# Mutating a minibinder against a SiaC family protein

The target was a SiaC family regulatory phosphoprotein domain-containing protein from Bacteroidota.

Target sequence: MNPLIINSGEDTPTIYLDNRKGKMEFSGSSMPENASRYYRPVIEWLNQYVQNPKEETEFVFRMKLLNTSSSKIFYDIFKIINKLGENCKNKVRVLWYYSYYDDEIREQGHDYKGSVNVPFELVLIDTE

Starting binder: SFVEKMLKELEKVAGGSEKELKKFYRSVRKELKDSDGFTGKEKKELLDIFEEVMKLIKKAKKRQ

Folding the sequences together gives this model.
Amino acid sequence: MNPLIINSGEDTPTIYLDNRKGKMEFSGSSMPENASRYYRPVIEWLNQYVQNPKEETEFVFRMKLLNTSSSKIFYDIFKIINKLGENCKNKVRVLWYYSYYDDEIREQGHDYKGSVNVPFELVLIDTE
Amino acid sequence: SFVEKMLKELEKVAGGSEKELKKFYRSVRKELKDSDGFTGKEKKELLDIFEEVMKLIKKAKKRQ
Repeated sequence: MNPLIINSGEDTPTIYLDNRKGKMEFSGSSMPENASRYYRPVIEWLNQYVQNPKEETEFVFRMKLLNTSSSKIFYDIFKIINKLGENCKNKVRVLWYYSYYDDEIREQGHDYKGSVNVPFELVLIDTE
Repeated sequence: SFVEKMLKELEKVAGGSEKELKKFYRSVRKELKDSDGFTGKEKKELLDIFEEVMKLIKKAKKRQ
């Protein structure tokens, strides 16, 4: 399988899924009109990756905005991440970045952390 | 304009607690989330601007 790289649109994030390094990153704003359709190739890619993953996988989230439908799809993404971590040979971790004043992004990360059994760190973006 | 409106609101709470400043940021997010006038990219840029302004206010208060 090949890496999946999706450049940001006006309403959609940058997505970088690198199966060769085990490095996955989502960044920016997610406000697609049809989140299920937009994220379908991402979900399919992740389901394929779980079948033959790298020994170590890191997911990084640098989100600023998630519309309601995207936030629901993110639960499906974290369900796949949790499935990846169920095999004890797979070292999986999540880094969820938030800025100091953005309690909503921090709270969303906290909610996603509660939905998985993999290492999940809420990371304050240091601005000093 | 949206920026002018929200800057006037920020001025009212600039001397307030960190909790009040976080509440203000949440109100900016709510106003943008409900808006049809901005793309997701523009909404991110606006949120970044308010975060930077709030950091400058905090820095100015610390120097006093």

All structures and changes in binding described here were predicted, not measured.

## 1. E51→F

Binder E51, in helix 3, formed a salt bridge with target K64 and a hydrogen bond with target S99. Modeling suggested that, upon E51→F, the binder lost much of its affinity. The ring rested against S99 but could make neither polar bond, which may have been costly in this setting. The starting design remained the running best.

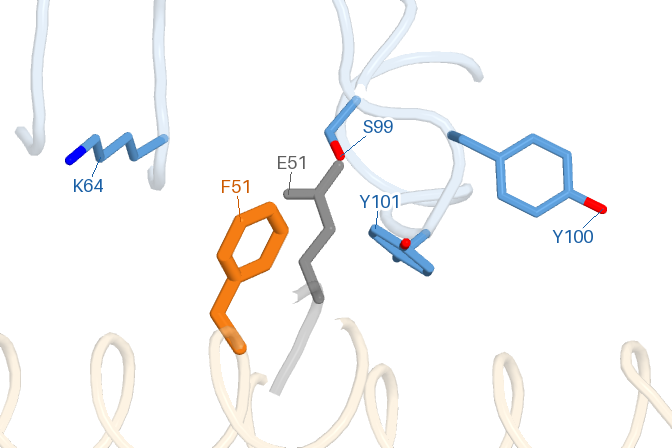
E51→F near target K64, S99 and Y101, with the old side chain gray, the new one orange and target residues blue. The close-ups each come from a single predicted structure, whose polar contacts are dashed; a bond that most other predictions lack is treated as absent in the text.

## 2. E51→D

This mutation shortened the same acid, the partner of target K64 and S99. It appeared in the model to hurt binding badly and was dropped. D51 kept the salt bridge but bonded to target Y101 instead of S99, while binder E18 and L21 lost hold of Y101. Keeping the charge was evidently not enough.

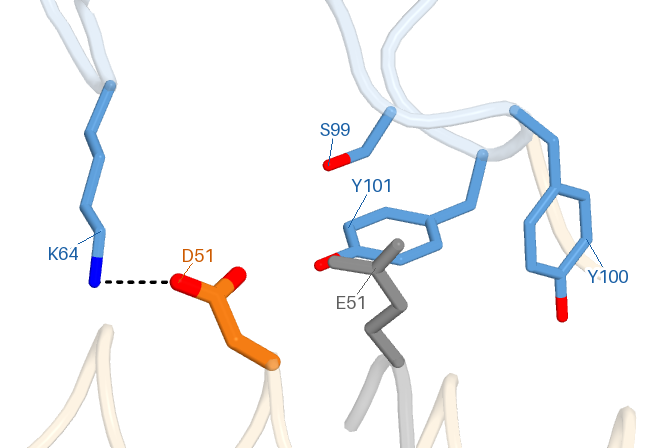
E51→D near target K64, S99 and Y101.

## 3. R26→I, M54→K, K58→M

Binder R26, in helix 2, paired with target E104 and E107. In helix 3, M54 lay against target Y101, and K58 grazed Y100 and Y101. The triple mutant's predicted binding was greatly diminished, and it was discarded. It could not be placed reliably on the target. Removing a positive charge from two acids was a plausible cause, but no mutation was isolated.

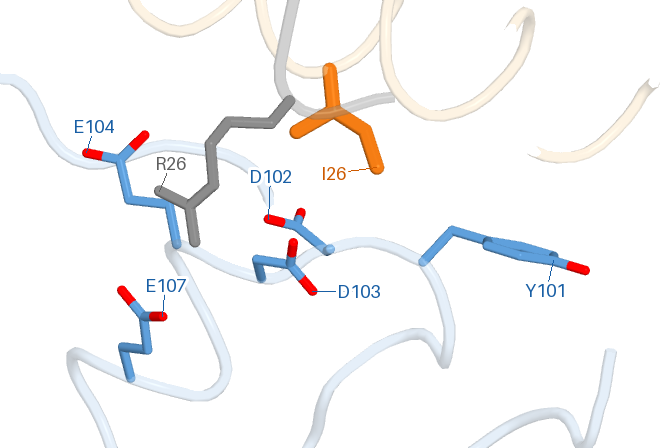
R26→I near target D103, E104 and E107.

## 4. K22→E, T39→I, K58→W

Binder K22, in helix 2, formed a salt bridge with target D103, and the loop residue T39 hydrogen-bonded to target E10. K58 was only a marginal contact. With these mutations in place, predicted binding was far weaker than for the running best, which stood. The binder shifted: E22 bonded to target N67, I39 had no stable partner, and W58 lay on target L65–N67 and E104. Repulsion between E22 and D103 may have contributed.

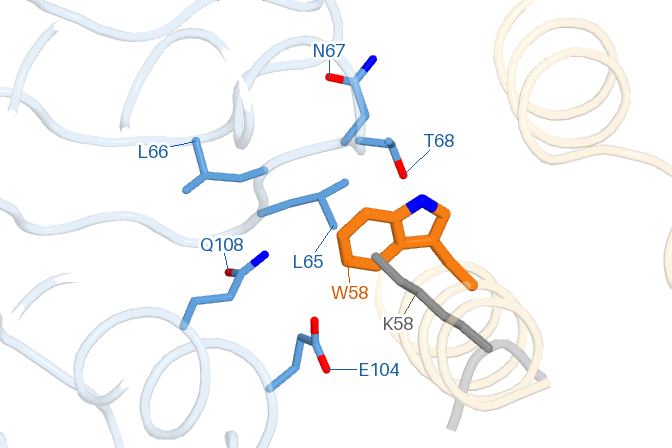
K58→W near target L65, L66, N67 and E104, with the old binder laid onto the new pose.

## 5. R29→Y, K43→F, K44→S

Binder R29, in helix 2, bridged target D102 and E104 and bonded to the backbone of target K64. In helix 3, K43 touched target M31 and L65, and K44 touched target G28 and K64. In terms of predicted binding, this variant was a large step backward and was abandoned. The binder moved, Y29 bonded to the target L66 backbone, F43 kept only L65, and S44 made little contact. The lost salt bridges were one possible cause among several.

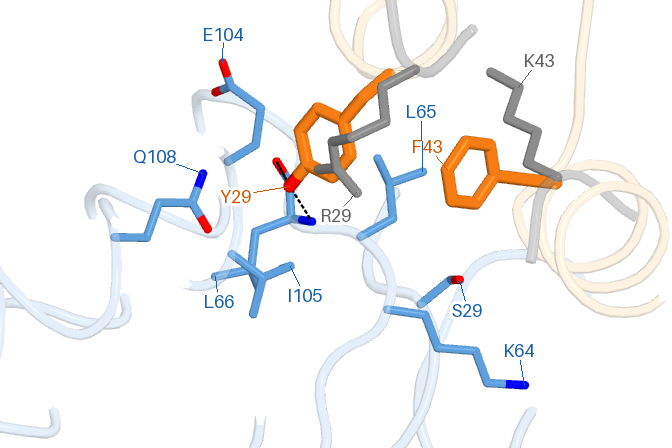
R29→Y and K43→F near target K64, L65, L66 and E104.

## 6. R29→K

Here the arginine serving target D102, E104 and the K64 backbone became lysine. Modeling suggested that the binder gained affinity, and this variant became the running best. K29 kept all those polar bonds and touched target L65 instead of I105, while binder K33 also reached L65. The slimmer cation may have fitted better between the acids and the neighboring loop.

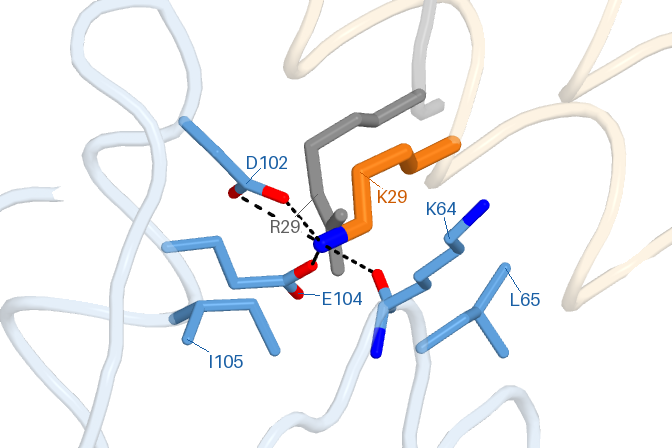
R29→K near target K64, L65, D102 and E104.

## 7. E18→D, E51→F, K58→H

In the running best, binder E18, in helix 2, only brushed target Y100. E51 bonded to target K64 and Y101, and K58 lay against Y100. Together the mutations seemed to help modeled binding, and all three were carried forward.

D18 hydrogen-bonded to both tyrosines, H58 lay against both and target T127, and F51 contacted target K64 and I125. A closer grip on the tyrosines may have explained the gain, though no mutation could take the credit alone. E51→F had fared badly in the starting design, so its effect probably depended on its surroundings.

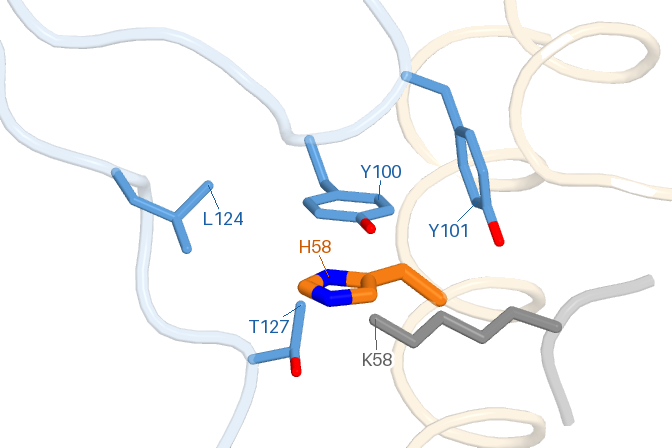
K58→H near target Y100, Y101 and T127.

## 8. K44→V

Binder K44 now hydrogen-bonded to target S8. The valine mutant's predicted binding was diminished, so lysine stayed. V44 touched target G28, S29 and K64 but could not bond to S8, and binder D18 lost Y101. This position seemed to suit a long polar side chain.

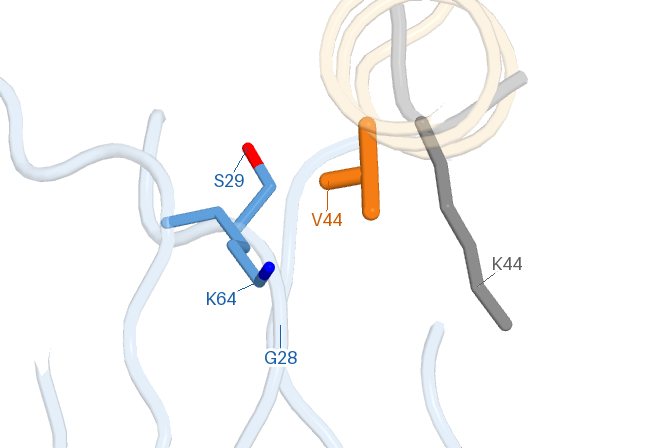
K44→V near target G28, S29 and K64, with the old binder laid onto the new pose.

## 9. E20→A

Binder E20, in helix 2, had no lasting contact with the target. With alanine in place, predicted binding was about the same, and the running best was kept. A20 made no stable contact either, as expected outside the interface.

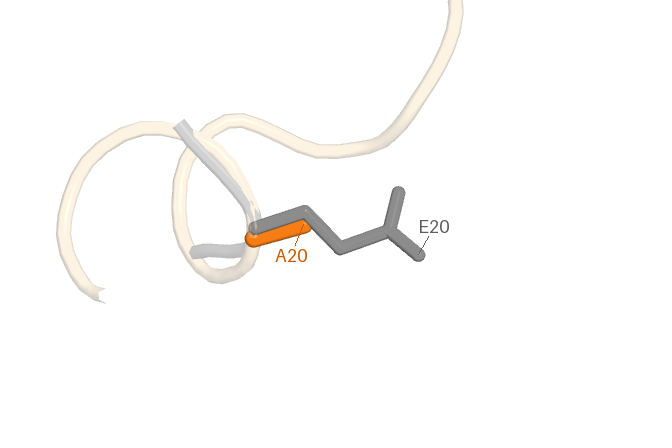
E20→A, with no target residue close enough to draw.

## 10. R63→H

Binder R63, at the end of helix 3, skimmed target E128. In terms of predicted binding, R63→H was neither a gain nor a loss, and it was not adopted. H63 had no stable partner, and binder F51 left target I125. Neither lost contact appeared essential.

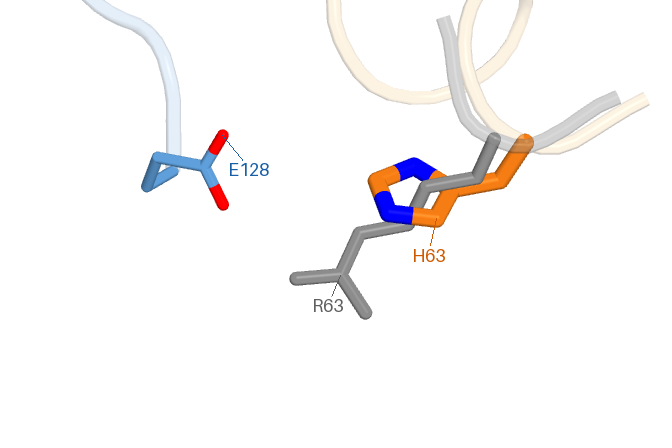
R63→H near target E128.

## 11. K33→E

Binder K33, in helix 2, touched target L65 and formed a salt bridge with target E104. Modeling suggested that, upon K33→E, the binder retained its affinity, and the running best stood. E33 lay against target N67 instead. The bridge may have been dispensable because binder R26 and K29 also served E104.

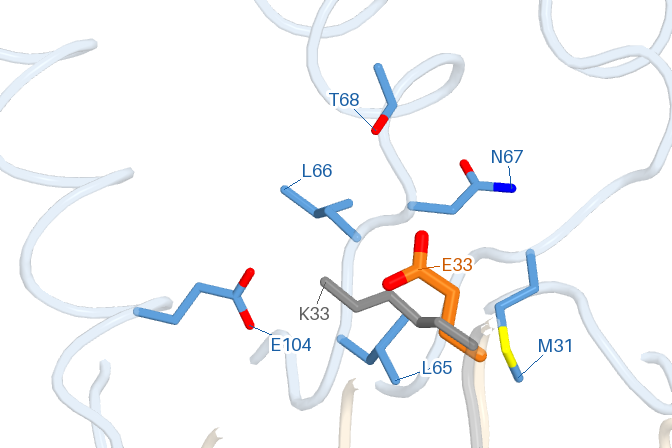
K33→E near target L65, N67 and E104.

## 12. R26→N

Binder R26 lay along target E104 and paired with E107. Asparagine seemed to hurt predicted binding severely and was rejected. N26 only grazed target Y101–E104. Short and neutral, it could not replace the salt bridge, which suggested that this acidic helix needed a long cation opposite it.

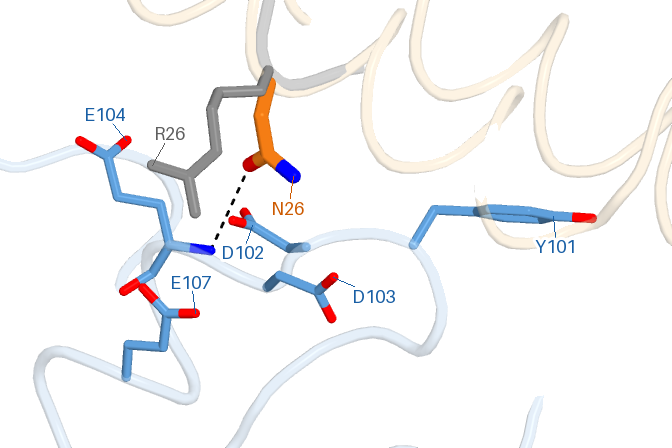
R26→N near target D103, E104 and E107.

## 13. K61→M

Binder K61, late in helix 3, had only a glancing contact with target Y101. The methionine mutant's predicted binding was sharply diminished, so K61 was kept. M61 had no stable partner, and binder D18, K44 and F51 lost contacts with target Y101, S8 and I125, respectively. The local contacts did not explain so large an effect.

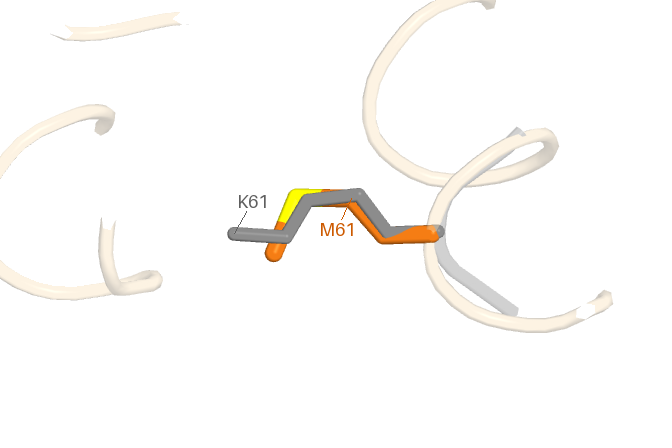
K61→M, with the old binder laid onto the new pose and no target residue close enough to draw.

## 14. L21→I, K41→M, F51→Q

Binder L21, in helix 2, rested on target Y101. In helix 3, K41 touched target E10, and F51 touched target K64 and I125. With these mutations in place, predicted binding was weaker than for the running best, which stood. M41 kept E10 and Q51 touched K64 and Y101, but binder I21 and D18 both lost Y101. A looser hold on that tyrosine may have mattered.

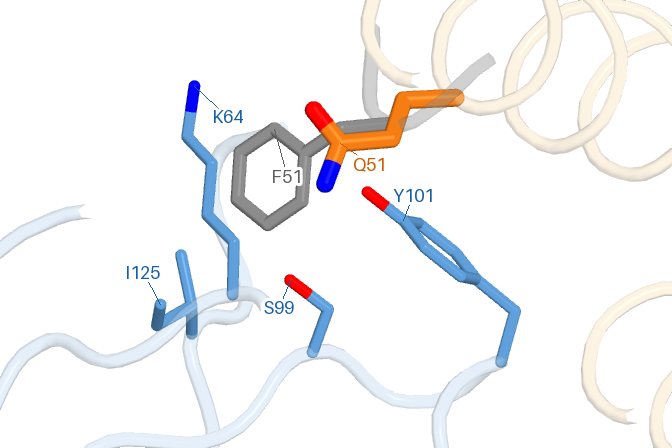
F51→Q near target K64, Y101 and I125.

## 15. R26→L, L47→N, D48→E

Binder R26 paired with target E107. In helix 3, L47 lay against target K64 and L65, and D48 formed a salt bridge with K64. In terms of predicted binding, this variant was a major step backward and was dropped. No trustworthy arrangement of the complex emerged. Losing R26 may have sufficed, as in variant 12, leaving the effects of the other mutations unknown.

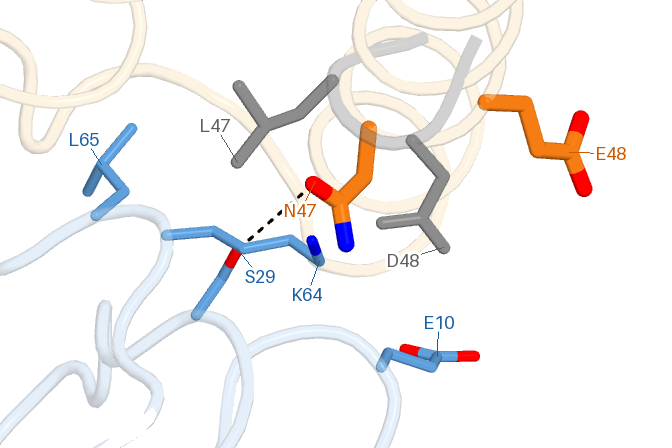
L47→N and D48→E near target K64 and L65.

## 16. L47→A, F51→Q, K55→S

Binder L47 and F51 both lay against target K64, while K55, further along helix 3, skimmed target S99, I125 and T127. Modeling suggested that the binder lost affinity, and the mutations were not kept. A47 reached only target L65, Q51 hydrogen-bonded to K64 but left I125, and S55 grazed T127. The new bond perhaps failed to offset the smaller nonpolar surface.

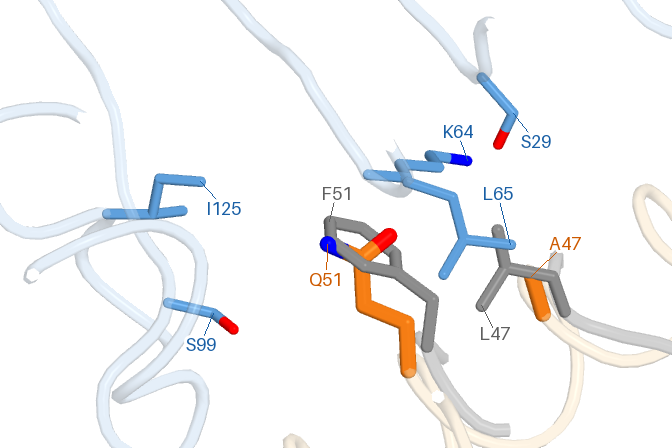
F51→Q and L47→A near target K64, L65 and I125.

## 17. K29→Y, G40→K, K44→E

Binder K29 bridged target D102 and E104, G40 at the start of helix 3 lay near target E10 and D11, and K44 bonded to target S8. The combination seemed to hurt predicted binding greatly and was discarded. The model could not settle the binder on the target. Removing two bonded lysines and adding bulk at a glycine could each have contributed.

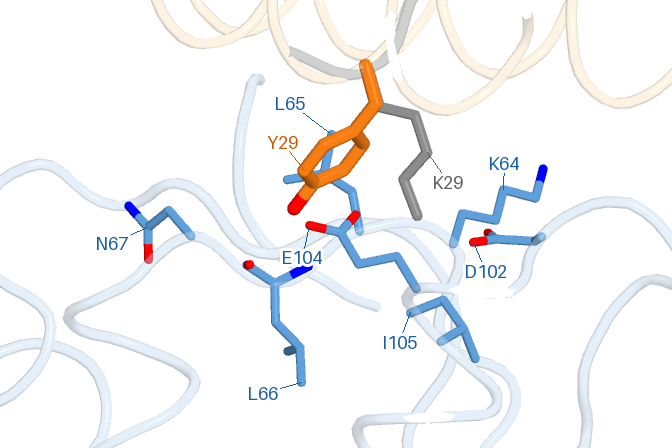
K29→Y near target K64, D102 and E104, with the variant laid onto the earlier design's pose.

## 18. D18→R

Binder D18 hydrogen-bonded to target Y100 and Y101. The arginine mutant's predicted binding was diminished, so aspartate stayed. R18 merely touched Y100, and binder I57 and H58 lost target Y101 and T127, respectively. A short acid seemed better suited to accepting bonds from the tyrosine hydroxyls.

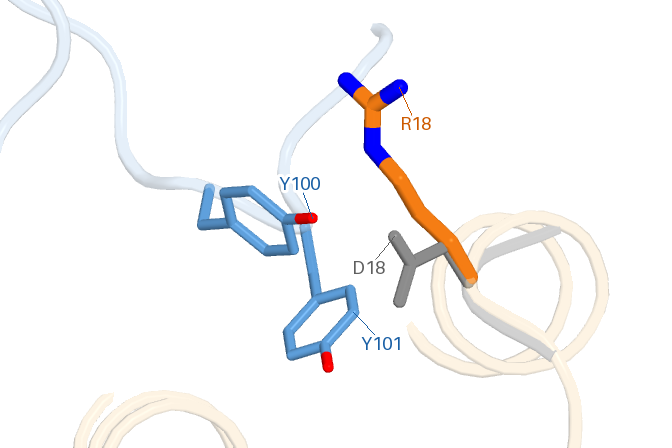
D18→R near target Y100 and Y101.

## What the target wanted from a binder

The best design was variant 7, carrying E18→D, R29→K, E51→F and K58→H. It was predicted to bind far better than the start.

Final binder: SFVEKMLKELEKVAGGSDKELKKFYRSVKKELKDSDGFTGKEKKELLDIFFEVMKLIHKAKKRQ

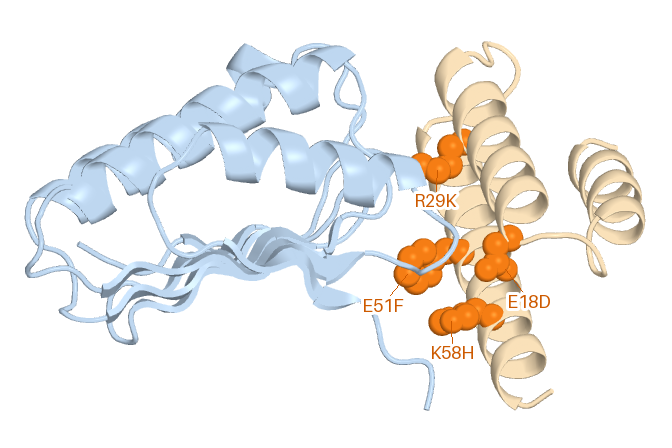
The final complex, with the target pale blue, the binder pale orange and side chains that differ from the start as orange spheres.

The predictions favored long cations on binder helix 2 facing the target's acidic patch: arginine at 26 for E107, and lysine over arginine at 29 for D102 and E104. At target Y100 and Y101, they favored a short acid at binder position 18, accompanied by L21, M54, I57 and H58. Around target K64 and L65, the best design placed nonpolar L47 and F51 beside acidic D48, although F51 was favored only alongside other mutations. Lysine at binder position 44 supplied a hydrogen bond to target S8.

The predictions argued against neutral residues at binder position 26, arginine at 18, valine at 44 and, for unclear reasons, methionine at 61. Tyrosine at 29 appeared only in combinations that fared poorly. Positions 20, 33 and 63 tolerated the substitutions tried, with no predicted gain.